Shaping a nanobody against 3-dehydroquinate dehydratase

A helical protein surface that mixes exposed hydrophobic side chains with acids and amides poses a double problem. A binder has to cover the greasy atoms while giving the neighbouring polar groups partners to replace the water they lose. The site considered here, on 3-dehydroquinate dehydratase from Lactobacillus, was such a surface.

Target sequence: MNCEVRKITFDDGQVRDAFVNKQKSAAEILDYTAKLANSKHMMEWRLDCFENATQMNHVIELANEINENFPDLYLMITFRSQKNGGHTELDSEDAYLNLVKILIEFQLSDAVDIELNHTSDRVEDLIACAHRQNMHVSQSEF

Starting nanobody: QVQLQESGGGLVQAGGSLRLSCAASGNISPNTAMGWYRQAPGKEREFVAAIAWAESALYADSVKGRFTISRDNAKNTVYLQMNSLKPEDTAVYYCASMRRNYWGQGTQVTVSS

Backbone model:
Amino acid sequence: MNCEVRKITFDDGQVRDAFVNKQKSAAEILDYTAKLANSKHMMEWRLDCFENATQMNHVIELANEINENFPDLYLMITFRSQKNGGHTELDSEDAYLNLVKILIEFQLSDAVDIELNHTSDRVEDLIACAHRQNMHVSQSEF
Amino acid sequence: QVQLQESGGGLVQAGGSLRLSCAASGNISPNTAMGWYRQAPGKEREFVAAIAWAESALYADSVKGRFTISRDNAKNTVYLQMNSLKPEDTAVYYCASMRRNYWGQGTQVTVSS
């Protein structure tokens, strides 16, 4: 298998191997997922690489299509901010935090990545919100 | 064990309004985000609107400004207020959990010109 794979450690100590999906278009994201969905790895969807990453109605539609077409796939959504090496610029720290809050509140995935190098009480609130939703959390340090 | 039942569909003239309801019964998890979807004849089902437990809402571009999603968490009920209806809004409307684990049976909305 010639794909990017990394080990994800969640904040409850659970560890999973993930293939990383960095495709740009919805069609490419779905095609890449289809090639690897039977590998028994989870998928990390790097949302910052998606061409419509900041249009949350499009993000919802694609997440729904992934879940419908791949119901057994364990999905993590990661928006990597530009300051931490991501591919989509947001206007502010508030924009990053609000985007992640939407991912959690709308329950689009089984797990979510939360970057720790932001305002600490806001980060703590997001982590608590994800846990209340029974979502696993990858806490990323930079 | 979870059932979603839509109601409120019907026939309405263009420019009119309808209010759809989605009642959830059974053991639905608290904090569940809910959505409305629609399917017109010969087309794929498409996203319309979604609402989180905290009542933040998102809309498809085609309905933004005309439709309003809301919820009454005490009644486990989600609503879709549809204003300024157009013939292209004609479809079967479904409510669902955002992970699509539970779907309603649908309610027909027909907008005549």

All structures and effects described here came from computational prediction, and none was confirmed by experiment. Residues are numbered sequentially along each chain, not by an antibody scheme. Target residues are always labelled as such, and all others belong to the nanobody.

In the starting model, A33 of CDR1 and A50, A52 and L58 of CDR2 surrounded target F106. Framework F47 lay against target N57, I60 and E61, while R100 of CDR3 paired with target E68. Each design was built on the parent, meaning the best sequence up to that point.

Design 1 carried N31->R + A33->P + S56->T + R100->M. The backbones of N31 and A33 had hydrogen-bonded to target Q107, S56 had bonded to target E105, and R100 had met target N64 and E68. The combination was predicted to diminish binding. R31 and T56 kept the earlier bonds, but P33 lost its backbone bond, and neither M100 nor framework R45 paired with target E68. Leaving that acid unpartnered probably contributed, though no mutation was isolated.

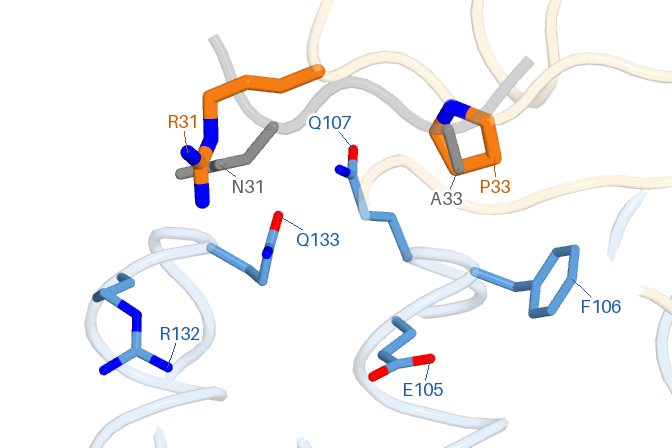
A33->P and N31->R near target F106 and Q107, with old side chains in gray, new ones in orange and target residues in blue. Only one of the repeated predictions is pictured each time, with dashes for its possible hydrogen bonds; a bond that most other predictions lack is treated as absent in the text.

Design 2 introduced A54->S in CDR2, where alanine had only grazed target E105. This mutation was predicted to boost binding, and the design became the parent. The new hydroxyl hydrogen-bonded to target E105, suggesting that a small polar group made use of a partner that a methyl group could not.

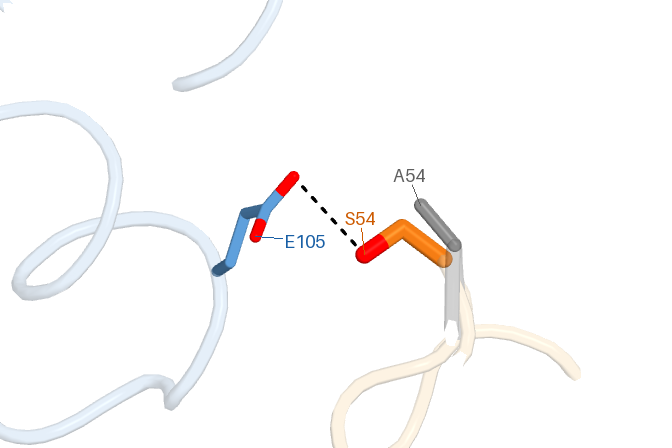
A54->S beside target E105.

Design 3 altered CDR2 with W53->K + S54->N + S56->V + Y59->Q. W53 had lacked a consistent partner, both serines had bonded to target E105, and the Y59 backbone had bonded to target N57. Predicted binding diminished sharply. N54 still bonded to the acid, but V56 kept only a contact with target F106, and neither K53 nor Q59 engaged the target. The bonds lost at positions 56 and 59 may explain part of the drop.

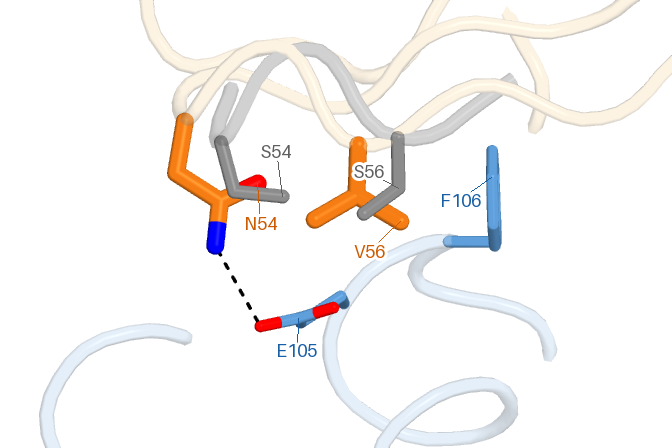
S56->V and S54->N with target E105 and F106.

In design 4, W53->E replaced the same unengaged tryptophan on its own. Binding was predicted to stay about the same, so the parent was kept. E53 just brushed target Q133, and the backbone bond from Y59 to target N57 disappeared. Position 53 seemed too peripheral for its charge to matter much.

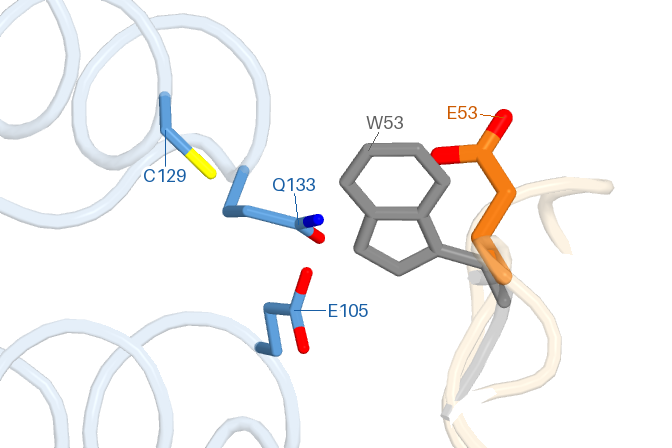
W53->E near target E105, C129 and Q133.

Design 5 made L58->F, at a leucine that had rested on target M56, I60 and F106. The model predicted no real change in binding. The ring also reached target I102, but N31 lost its backbone bond to target Q107. Either these changes offset each other, or extra hydrophobic bulk offered little here.

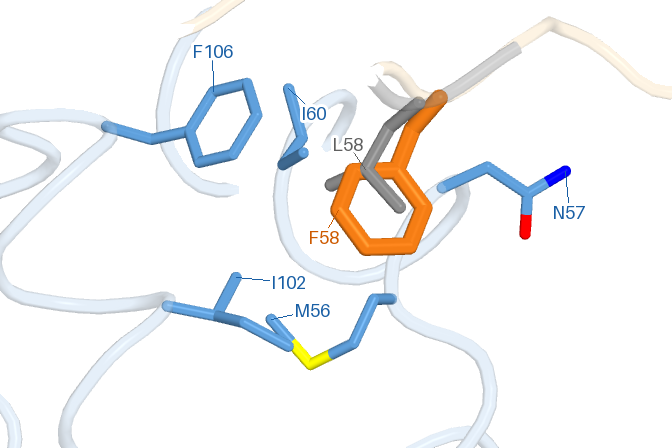
L58->F among target M56, I60, I102 and F106.

Design 6 returned to the partnerless tryptophan with W53->V. Predicted binding was essentially unchanged. Valine found no partner either, and the Y59 backbone bond was again lost. With aromatic, acidic and branched side chains faring alike, position 53 appeared tolerant.

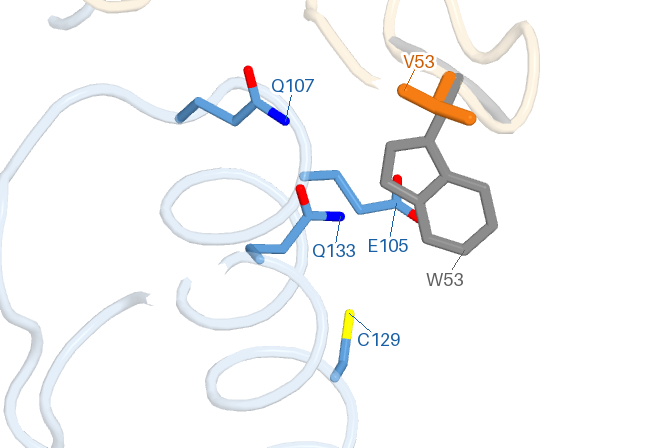
W53->V near target E105, Q107 and Q133.

Design 7 combined T32->V + A52->I + S56->D + L58->Y. T32 in CDR1 had skimmed target Q107, A52 and S56 had contacted target E105 and F106, and L58 had covered the hydrophobic patch. The set was predicted to diminish binding greatly. The nanobody could not be placed reliably, so no contacts explained the result. Crowding at position 52 and repulsion between D56 and target E105 remained only possibilities.

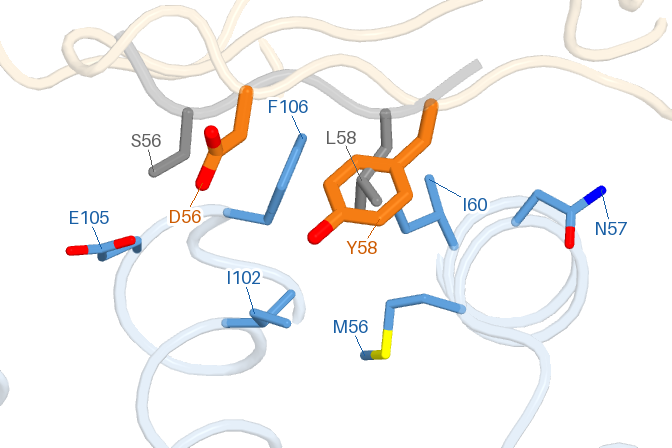
L58->Y and S56->D with target M56, I60, E105 and F106.

Design 8 brought A33->G + I51->F + S56->H + L58->F. All the original residues had touched target F106, I51 only faintly, while A33 and S56 had also bonded to target Q107 and E105, respectively. A steep loss of binding was predicted. G33 formed a backbone bond with target E105, H56 lost the bond serine had made, and F51 stayed marginal. Since L58->F alone had been neutral, the cause probably lay in the other mutations or their combination.

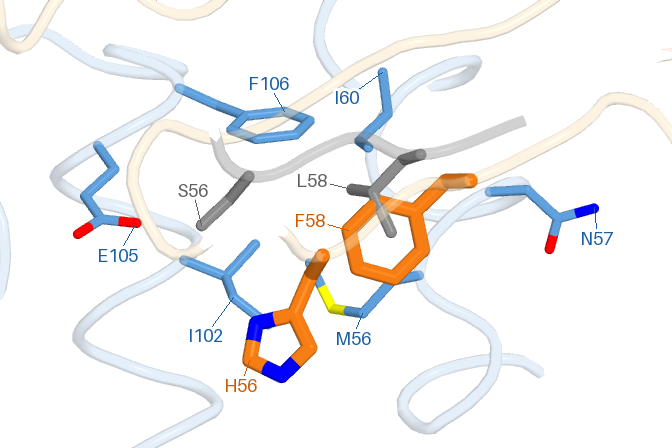
L58->F and S56->H with target I60, I102, E105 and F106.

Design 9 held N31->D + T32->V + I51->F + Y59->R. N31 had contacted target Q107 and Q133, Y59 had bonded to target N57, and T32 and I51 had sat at the fringe. Together the mutations were predicted to diminish binding. Both R59 and framework D61 let go of target N57, and framework E46 came close to target E61. Lost hydrogen bonds and two neighbouring acids were plausible costs.

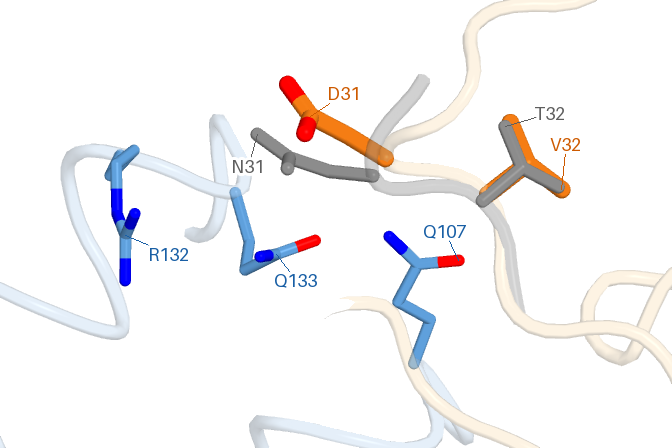
N31->D and T32->V near target Q107, R132 and Q133.

Design 10 combined S54->D + S56->T + L58->V + R99->Q. The serines had bonded to target E105, L58 had lain on target M56, I60 and F106, and R99 in CDR3 had formed a salt bridge with target D110. This set was predicted to boost binding, making it the new parent. D54 paired with target K101, despite lying near target E105. T56 leaned on target I102, V58 kept the patch and added target N57, and Q99 touched target Q107 without the salt bridge. M98 also settled onto target F106. Better hydrophobic packing may have outweighed the lost polar contacts, which included the CDR1 backbone bonds to target Q107.

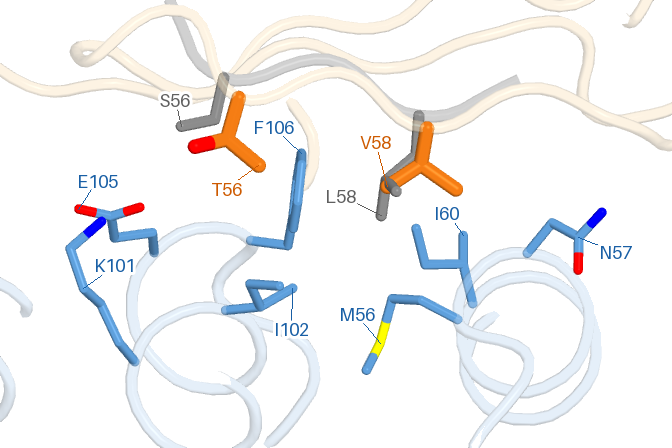
L58->V and S56->T with target M56, N57, I60, I102 and F106.

Design 11 applied D54->S, removing the aspartate that had paired with target K101. Predicted binding held level, and the parent kept D54. Serine regained its bond to target E105, so either polar arrangement seemed to serve. The previous gain therefore probably came from among the mutations at positions 56, 58 and 99.

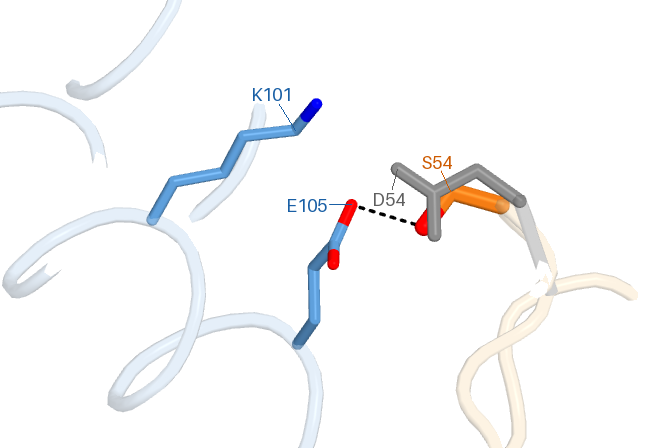
D54->S with target K101 and E105.

Design 12 carried N31->L + A50->V + A52->I + M98->Q. N31 had scarcely reached target Q133, while the others had pressed on target F106. Binding was predicted to diminish markedly. V50 and I52 kept their contacts, Q98 left the ring for target N64 and L108, and T56 lost target I102. Branched side chains may have crowded a close fit, and glutamine probably made a poorer neighbour for an aromatic ring than methionine.

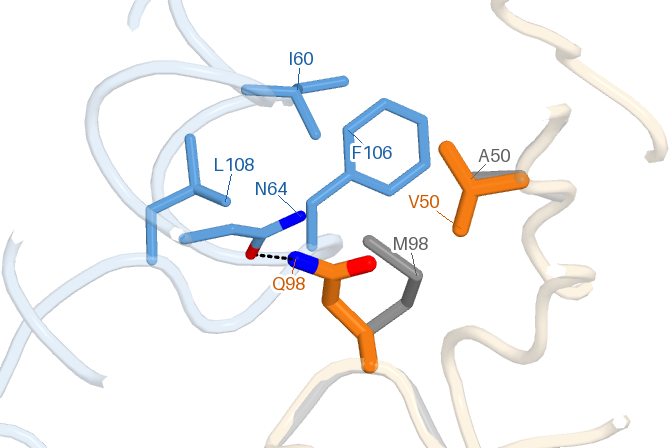
M98->Q and A50->V with target I60, N64, F106 and L108.

Design 13 introduced A33->L + A52->G + D54->N + T56->A. The alanines had flanked target F106, D54 had paired with target K101, and T56 had touched target I102. The result was a large predicted loss of binding. L33 stayed on the ring, G52 nearly lost it, and N54 and A56 made backbone bonds to target E105. Framework Y37 and F47 shed contacts too, suggesting that resizing residues around the ring had shifted the wider interface.

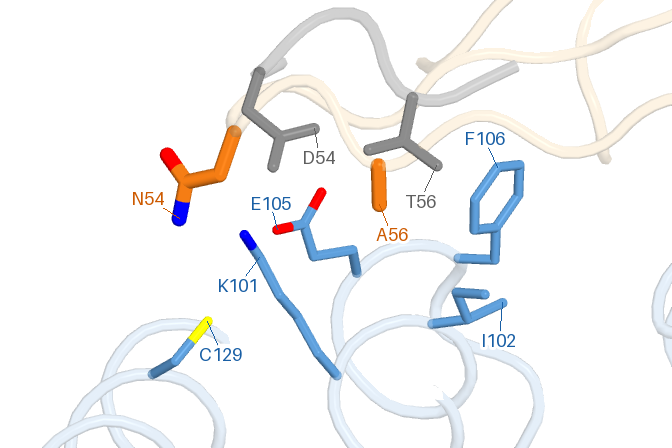
T56->A and D54->N near target K101, I102, E105 and F106.

Design 14 made the single mutation A50->I, at an alanine lying against target F106. It was predicted to diminish binding. Isoleucine still touched the ring and CDR1 gained backbone bonds, but M98, Q99 and R100 lost their packing on target F106, Q107 and N64, respectively. The added bulk probably held CDR3 away from the surface.

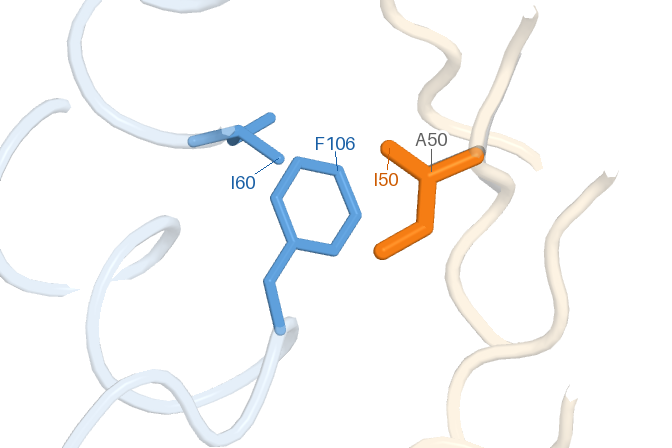
A50->I beside target I60 and F106.

In design 15, R100->Y replaced an arginine that had lain along target N64, bonded to its backbone and paired with target E68. Predicted binding diminished. Tyrosine made no lasting contact, and T56 slipped off target I102. Because this mutation stood alone, it gave the clearest sign that arginine's reach and positive charge suited this acidic edge.

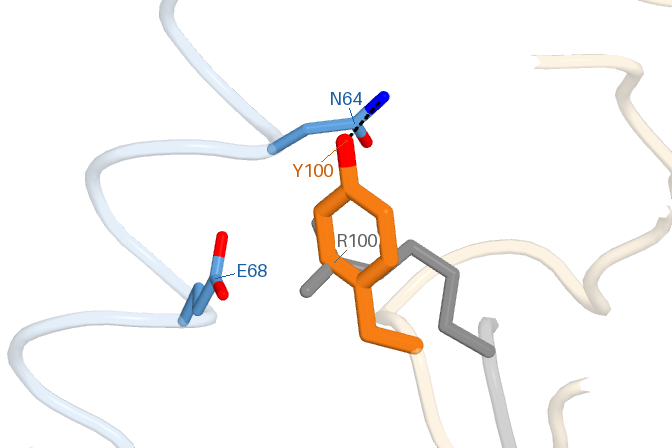
R100->Y with target N64 and E68.

Design 16 combined A33->G + D54->T + Y59->S + R100->S. The old residues had engaged target F106, K101, N57 and E68, in that order. The model predicted strongly diminished binding. T54 bonded to target E105, but G33 and S100 lost their contacts, S59 hardly reached target N57, and D61 lost its bonds to target N57 and H58. Losses spread across the interface probably added up.

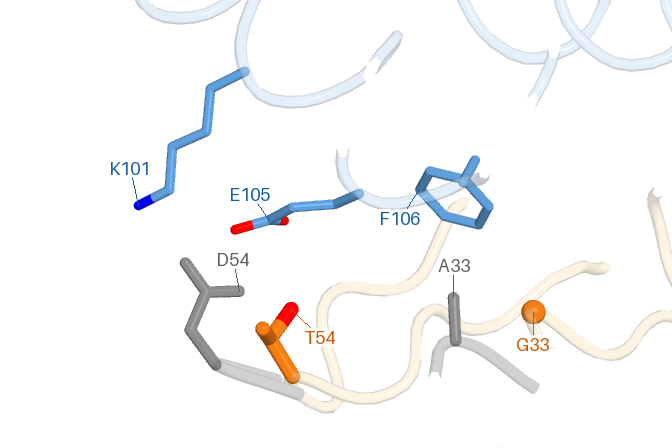
D54->T and A33->G with target K101, E105 and F106.

The best overall was design 10, which differed from the start by A54->D + S56->T + L58->V + R99->Q. Its interface was modelled with confidence, and its predicted binding was far stronger than that of the starting nanobody.

Final sequence: QVQLQESGGGLVQAGGSLRLSCAASGNISPNTAMGWYRQAPGKEREFVAAIAWDETAVYADSVKGRFTISRDNAKNTVYLQMNSLKPEDTAVYYCASMQRNYWGQGTQVTVSS

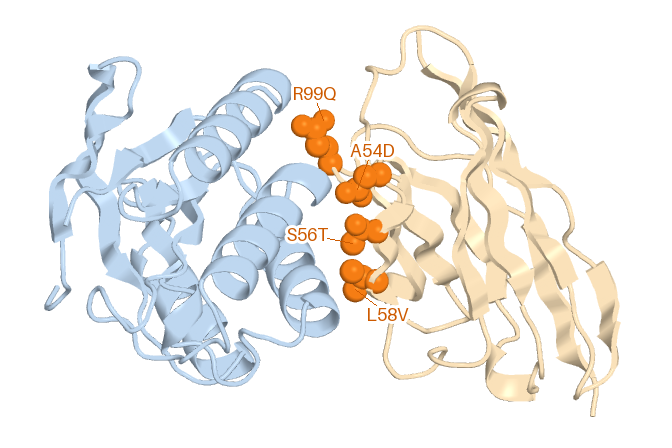
The whole final complex, with the target in pale blue, the nanobody in pale orange and side chains that differ from the start as orange spheres.

The predictions favored a snug hydrophobic enclosure for target F106, with alanines at positions 33, 50 and 52, methionine at 98, and a hydrophobic residue at 58 that also covered target M56 and I60. Among the alanines, only position 50 was tested alone, and T56, V58 and Q99 were favored only as a group. Around this core, the predictions preferred serine or aspartate at 54, facing target E105 or K101, and arginine at 100, facing target E68. Y37, F47, Y59 and D61 held the helix bearing target N57 and N64, while position 53 tolerated varied side chains. The changes to avoid were added bulk at 50 and loss of R100, and, less certainly, resizing A33 or A52 or replacing Y59 or M98.